# A helical minibinder against a folate-pathway pyrophosphokinase

A protein surface that mixes hydrocarbon with charge poses a double problem. A binder must cover the nonpolar side chains closely enough to exclude water, while leaving nearby polar groups either solvated or paired. The target here is 2-amino-4-hydroxy-6-hydroxymethyldihydropteridine pyrophosphokinase from Thermodesulfobium, whose site combines aromatic and aliphatic residues with lysines and asparagines, on both strands and helices.

Target sequence: MPFSFLSLGSNIGYRKEYIKKAIRFLKKNCCEVIAVSHIYSTDPLEITDQPNFANCLILIKTKLSPKALLYICKHIEKEIGRFETFRYGPRVIDIDILSYNYYIGNNDMMEILNLSYKIVEKDLVVPHPKIVERDFIKALFNEILGRFYKKLQGVNRGDKIGYRTG

Starting binder, 88 residues: DDDDDLLLALIAIQIIFKILIAQGGASPSEVKKWRDIFSELAKVTKNPEVKEGLEELVSMMESGKPIEEDAEKYQKIMEEAVKDLQKQ

A model of the two together, with the target as the first chain:
Amino acid sequence: MPFSFLSLGSNIGYRKEYIKKAIRFLKKNCCEVIAVSHIYSTDPLEITDQPNFANCLILIKTKLSPKALLYICKHIEKEIGRFETFRYGPRVIDIDILSYNYYIGNNDMMEILNLSYKIVEKDLVVPHPKIVERDFIKALFNEILGRFYKKLQGVNRGDKIGYRTG
Amino acid sequence: DDDDDLLLALIAIQIIFKILIAQGGASPSEVKKWRDIFSELAKVTKNPEVKEGLEELVSMMESGKPIEEDAEKYQKIMEEAVKDLQKQ
């Protein structure tokens, strides 16, 4: 079953709530959420030369094809934006497919999506990494990596020691 | 389940690696961190082909060459490890 890393970003309004709502919509649309990073956000009171944003990384498991997943992501963006049209307009959340990994006996699909900077397909666009600051994406992937790495170490050490010392 | 966690860790590392190469390479502390991670992952995998690939990555990082000089080789070894885990 395919795995996909998604970036959920919002730069206006109730940023964290839009991210949480997007996760709920993904769960209703054939996406099992495996992991959710911390929401990385700017300080609301901080004066910076960068726009305010909130981002998190999620890992999903899905049977949706890459194009079907893209369609669902774009539909969710529009649905959340429609609820906020009065206050902030329709563009309050971005859902970006960063990777799509699938074993099918031919690995071309996986390799294409793992090169998330370039998509050759006409209607399937992976966000340019320059639009999203590299350090915060790297930090989110390091957080998720740390969770799986710690689980791998814990399975080898932690859960079995109590029963096996006798 | 251990293979699923290893698979997902490697996918995350591949993406971080692509970001680092696009930034012009990795600092010495980042290289040490990755080498230590690959070394520990090699100890936990039961797949001998995956283990061999991870050990090769460690050896390449121990050489002291900047990772960007061999970026395609790093990517290929990680891709083969991901493929080998997904076949199971």

All structures and outcomes below come from computation, and no affinity has been measured. Each step makes one swap in the reference, the best design so far, which at first is the starting binder.

## Step 1. Gln14→Tyr

Gln14, in the binder's helix 1, only grazes the target's Asn114. Set against the reference, the Gln14→Tyr variant is predicted to be an equivalent binder. The tyrosine finds no steady partner, so its ring probably buries little target surface. Gln14 stays.

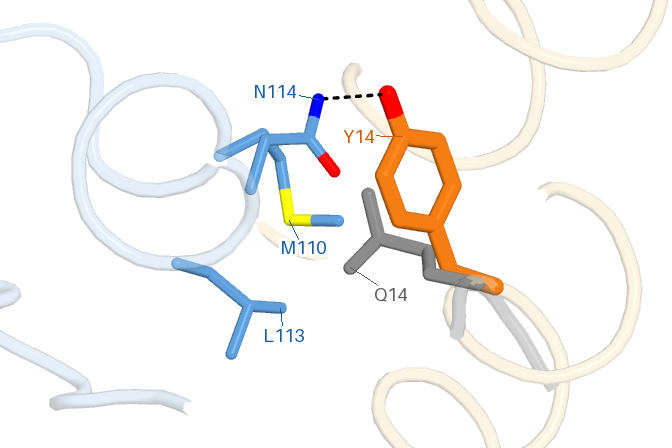
Gln14→Tyr near the target's Met110, Leu113 and Asn114, with the old side chain gray, the new one orange and target residues blue. In every panel, a dashed line is a polar contact in that particular model; the discussion ignores those that don't recur across predictions.

## Step 2. Ile13→Val

Ile13, also in helix 1, rests against the target's Leu145. With this swap, the binder ends up binding worse in the prediction, and the reference stands. The variant cannot be placed reliably on the target, so its contacts are unknown. Valine keeps the branching of isoleucine but is one carbon shorter, and that reach may be needed to cover Leu145.

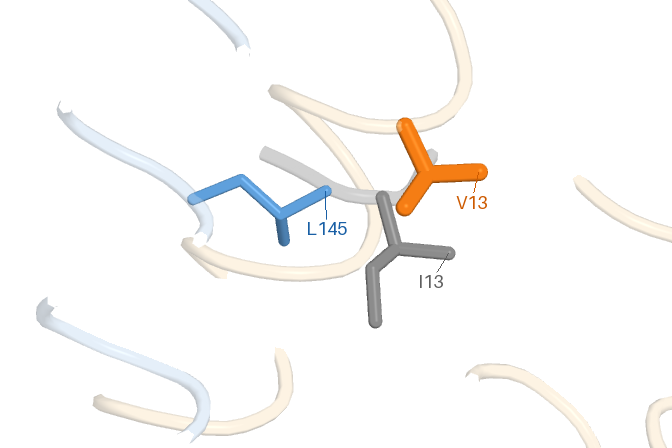
Ile13→Val beside the target's Leu145.

## Step 3. Glu30→Arg

Glu30, in the binder's helix 2, forms a salt bridge with the target's Lys138. Following Glu30→Arg, the binder is expected to bind less tightly, and the swap is dropped. No dependable arrangement of the complex emerges. A likely cause is the charge reversal, which replaces an attractive pair with two neighboring cations.

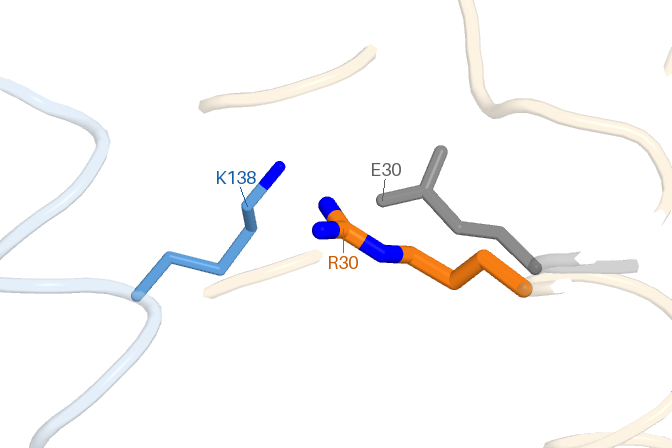
Glu30→Arg and the target's Lys138, with the variant laid onto the earlier design's pose.

## Step 4. Leu41→Phe

The binder's Leu41 lies in helix 2 against the target's Tyr149. The Leu41→Phe variant is predicted to bind worse, so leucine remains. Its position on the target is uncertain. Phenylalanine is also nonpolar, but its broad, rigid ring may not fit the space that leucine occupies.

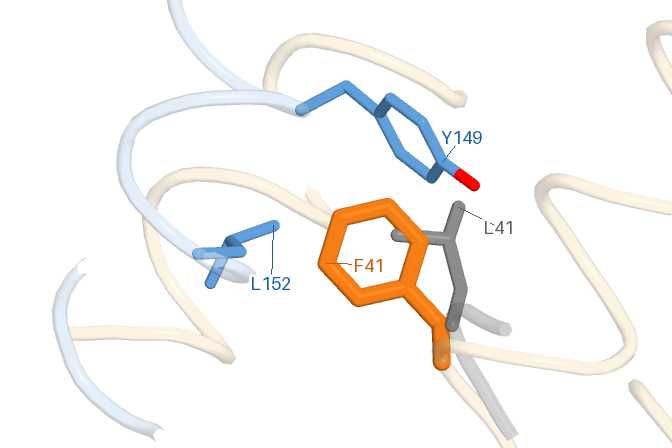
Leu41→Phe near the target's Tyr149 and Leu152, with the variant laid onto the earlier design's pose.

## Step 5. Leu20→Tyr

Leu20, in helix 1, leans on the target's Lys138, whose side chain is hydrocarbon for most of its length. With Leu20→Tyr, the binder is computed to hold the target less firmly, and the reference is unchanged. There is no trustworthy geometry to inspect, though the larger ring could crowd the lysine or the binder's own helices.

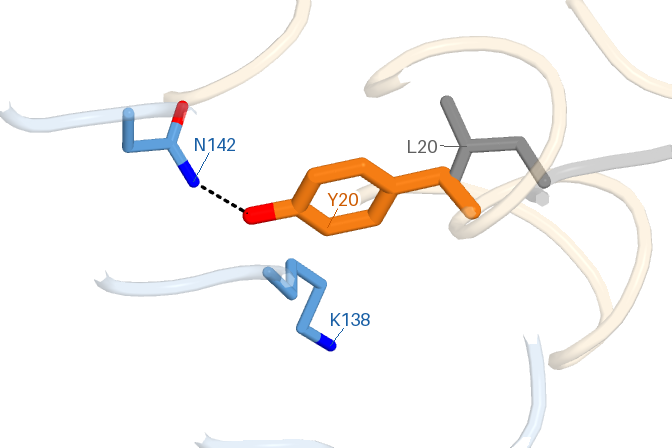
Leu20→Tyr near the target's Lys138 and Asn142.

## Step 6. Ala12→Gly

Ala12, in helix 1, makes only glancing contact with the target's Phe5, Phe141 and Leu145. After Ala12→Gly, the binder likely binds more loosely, according to the prediction, and the swap is set aside. The complex is again poorly defined. Glycine removes a methyl group from nonpolar surroundings and tends to destabilize helices, and either effect could contribute.

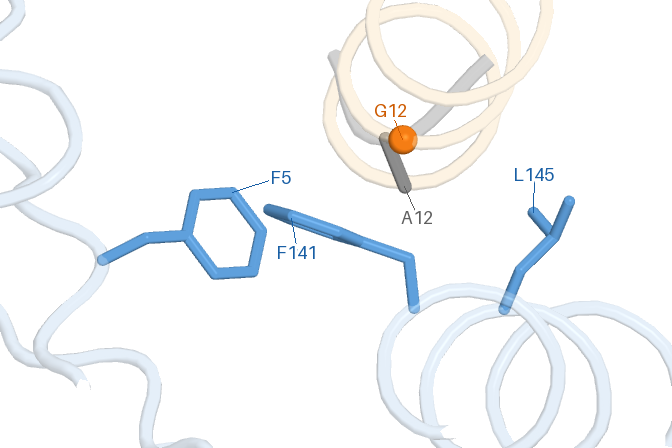
Ala12→Gly among the target's Phe5, Phe141 and Leu145.

## Step 7. Ala12→Ile

The same alanine, just within reach of the target's Phe5, Phe141 and Leu145, now gives way to isoleucine. Compared with the reference, the Ala12→Ile variant is predicted to be a far stronger binder, and it becomes the new reference.

Ile12 packs against all of those residues and extends to the target's Ile144 and Phe148. The gain comes despite the loss of a salt bridge between the binder's Asp5 and the target's Lys151. The order of glycine, alanine and isoleucine suggests an underfilled hydrophobic pocket between strand and helix. Filling such a space excludes water and adds close van der Waals contact.

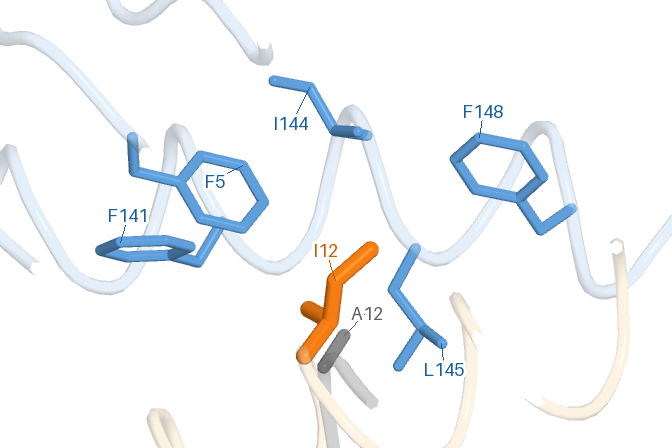
Ala12→Ile among the target's Phe5, Phe141, Ile144, Leu145 and Phe148.

## Step 8. Lys33→Asp

Lys33, in helix 2, hydrogen-bonds to the target's Asn142 in the starting complex but has no steady partner in the current reference. With aspartate here, the binder ends up with worse predicted binding, so lysine stays.

Asp33 has no steady partner either. Elsewhere, the binder's Trp34 loses the target's Leu145, while its Ile11 gains Met109. The direct contacts do not explain the result, although aspartate's low helix propensity may matter.

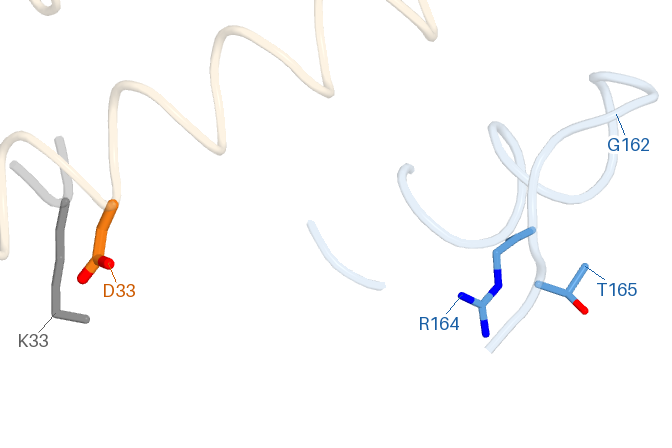
Lys33→Asp with the target's Gly162, Arg164 and Thr165.

## Step 9. Leu8→Ile

Leu8, a helical turn from Ile12, sits against the target's Phe3, Leu59 and Phe148. Following Leu8→Ile, the binder is expected to bind more tightly. This variant, which also carries Ile12, becomes the reference.

Ile8 has the same partners as leucine. The binder's Leu7 picks up Phe3, while Ile12 loses Phe148 and Gln23 loses a hydrogen bond to the target's Asp135. Since the two isomers are equal in size, the advantage plausibly comes from shape, with a branch nearer the backbone fitting this surface better.

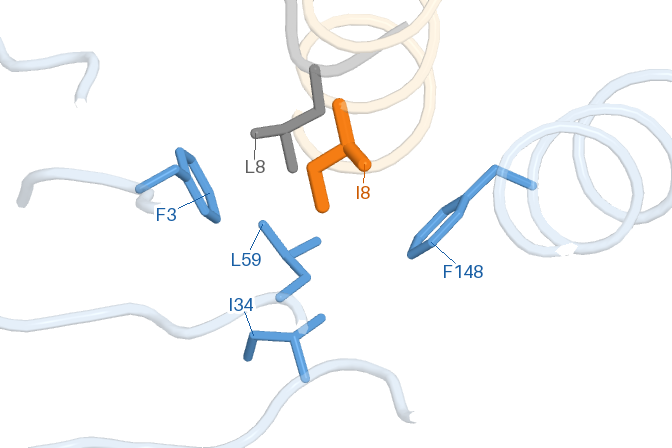
Leu8→Ile among the target's Phe3, Ile34, Leu59 and Phe148.

## Step 10. Trp34→Tyr

Trp34, in helix 2, lies against the target's Leu145. The Trp34→Tyr variant is predicted to bind about as well, and the reference keeps tryptophan. Tyr34 gives up that packing for a hydrogen bond to the target's Asn142. The binder's Lys33 also bonds to Asn142, and its Leu41 reaches Leu152. The changes may offset one another, or position 34 may simply contribute little.

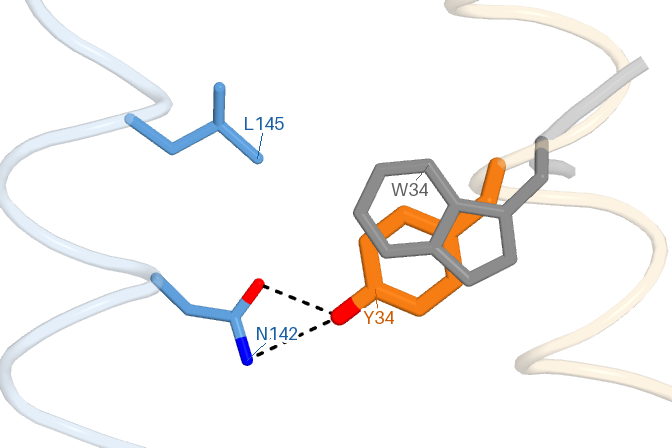
Trp34→Tyr near the target's Asn142 and Leu145.

## Step 11. Lys33→Phe

In this reference, the binder's Lys33 just brushes the target's Asn142. With Lys33→Phe, the modelled binder holds the target less firmly, and the swap is not kept.

The ring only skims Asn142 and Leu145. The Asp5–Lys151 and Gln23–Asp135 links from binder to target return, but do not rescue the variant. Because aspartate and phenylalanine both fall short, lysine's charge or its long, flexible chain may suit this edge, though the contacts leave the reason open.

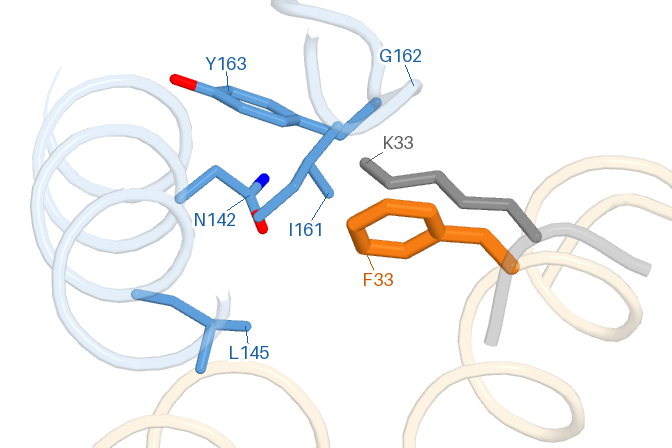
Lys33→Phe with the target's Asn142, Leu145, Ile161, Gly162 and Tyr163.

## Step 12. Glu40→Ala

Glu40, in helix 2, packs against the target's Tyr149. After Glu40→Ala, the prediction is that the binder binds more loosely, so glutamate stays.

Alanine scarcely reaches Tyr149 or Ile161, and the binder shifts on the target. Its Leu41 leaves Tyr149 and its Asp2 leaves Val155, although Lys33 bonds to Asn142. The methylene groups of glutamate may help seat helix 2 on the tyrosine ring, a reminder that charged residues also provide packing surface.

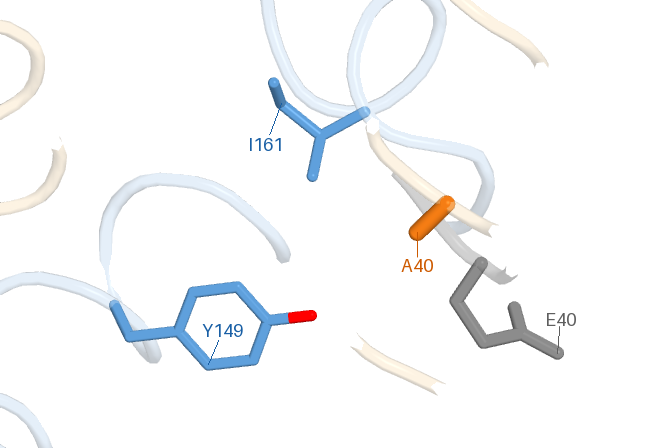
Glu40→Ala near the target's Tyr149 and Ile161, with the old binder laid onto the new pose.

## Step 13. Glu79→Lys

Glu79, in the binder's helix 4, has only marginal contact with the target's Asn114. The Glu79→Lys variant is computed to be the equal of the reference, which is retained. Lys79 approaches the target's Glu111 but hardly engages it. Opposite charges probably gain little from such a loose encounter, where water can screen them.

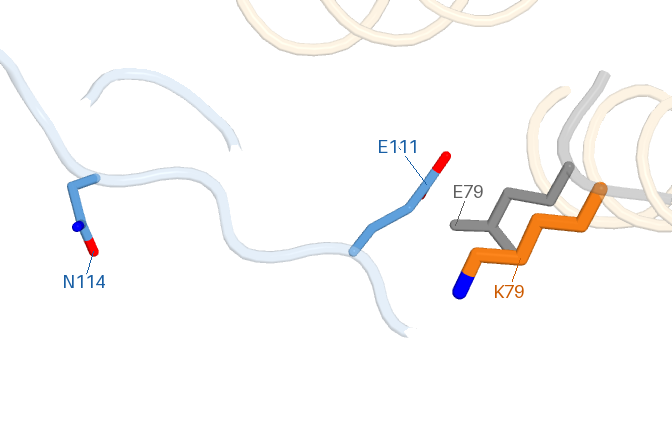
Glu79→Lys near the target's Glu111 and Asn114.

## Step 14. Ala9→Val

Ala9, in helix 1, lightly touches the target's Leu145 and Leu152. As for Ala9→Val, the binder ends up with about the same predicted binding, and alanine remains.

Val9 packs against Leu145, Phe148, Tyr149 and Leu152. Other contacts also form, including the binder's Ile15 with the target's Ile131, but the binder's Val44 loses Leu152. Valine may partly take over surface already covered by a neighbor, so added contacts need not mean added affinity.

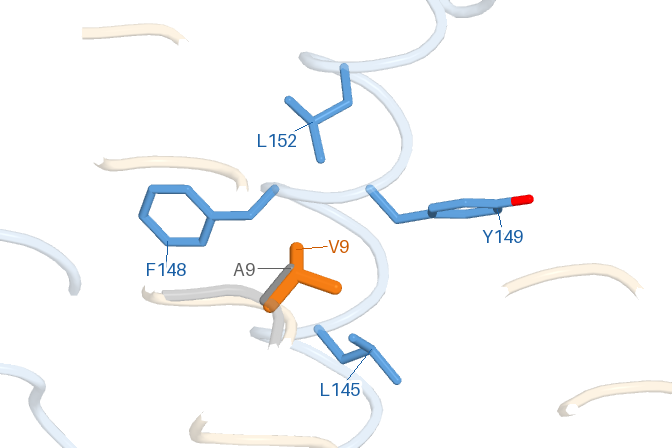
Ala9→Val among the target's Leu145, Phe148, Tyr149 and Leu152.

## Step 15. Trp34→Leu

This swap puts leucine where the binder's Trp34 meets the target's Leu145. Following Trp34→Leu, the binder is expected to bind about as tightly as the reference, which stays in place.

Leu34 makes no lasting target contact. The binder's Leu6 and Leu41 lose the target's Leu152 and Tyr149 respectively, while Asp5 regains Lys151. Together with the tyrosine result, this suggests that the tryptophan's contact is dispensable.

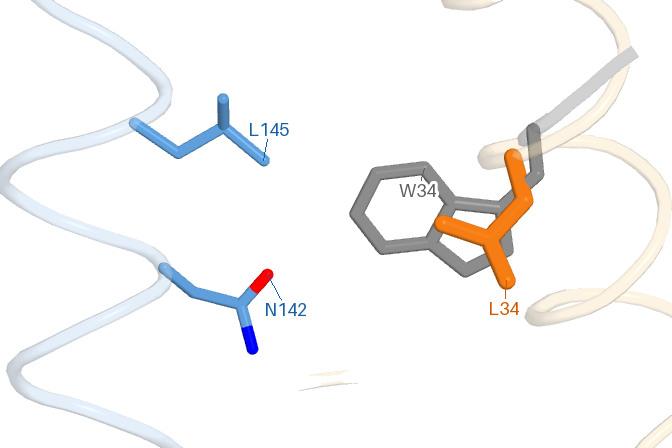
Trp34→Leu near the target's Asn142 and Leu145.

## Step 16. Gln86→Glu

Gln86, in helix 4, rests on the target's Tyr103. The Gln86→Glu variant is predicted to bind about as well and is not adopted. Glu86 keeps the tyrosine contact, and elsewhere the binder's Ile19 meets the target's Val132. The two side chains are nearly identical in shape, which appears to matter more here than charge.

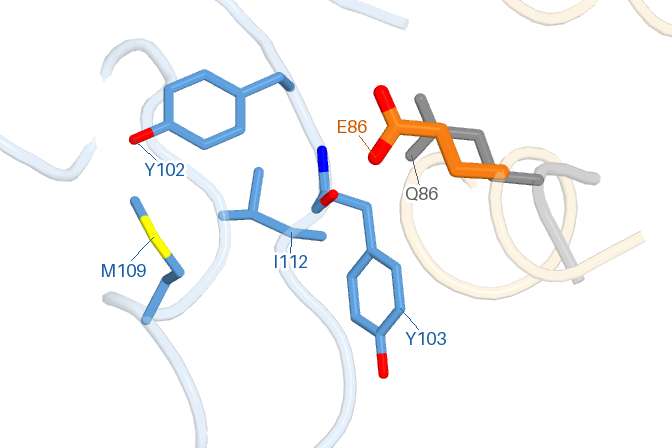
Gln86→Glu with the target's Tyr102, Tyr103, Met109 and Ile112.

## The resulting design

The best design carries Leu8→Ile + Ala12→Ile. It is predicted to bind far better than the starting binder, and its interface is modelled with confidence.

Final binder: DDDDDLLIALIIIQIIFKILIAQGGASPSEVKKWRDIFSELAKVTKNPEVKEGLEELVSMMESGKPIEEDAEKYQKIMEEAVKDLQKQ

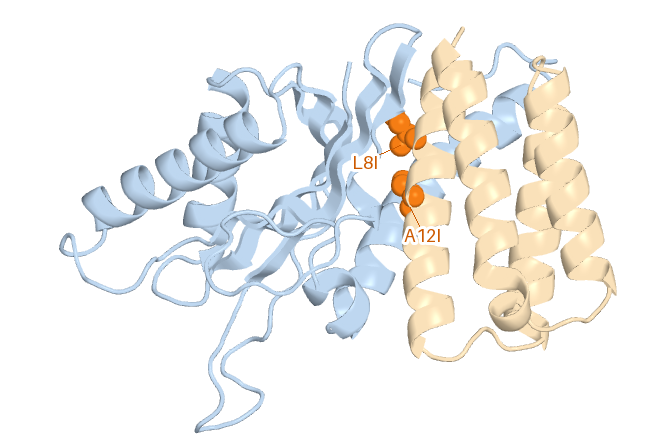
The whole final complex, with the target pale blue, the binder pale orange and the side chains that differ from the start as orange spheres.

## What this target asks of a binder

Above all, the predictions favor closely fitted aliphatic side chains along the binder's helix 1. Isoleucine at position 12 occupies the pocket formed by the target's Phe5, Phe141, Ile144 and Leu145. Isoleucine at 8 suits Phe3, Leu59 and Phe148, and at 13 it is preferred to valine against Leu145. The binder's Ile11, Ile15, Ile16 and Ile19 extend this nonpolar face, though they are untested.

On helix 2, the predictions favor Glu40 and Leu41 against the target's Tyr149, along with Glu30 and Lys33 at the polar edge. Binder positions 9, 14, 34, 79 and 86 tolerate the swaps tried but gain nothing clear from them.

The changes to avoid, on this computed evidence, are shortening the side chains at 12, 13 or 40, placing aromatic rings at 20, 33 or 41, and reversing the charge at 30 or 33.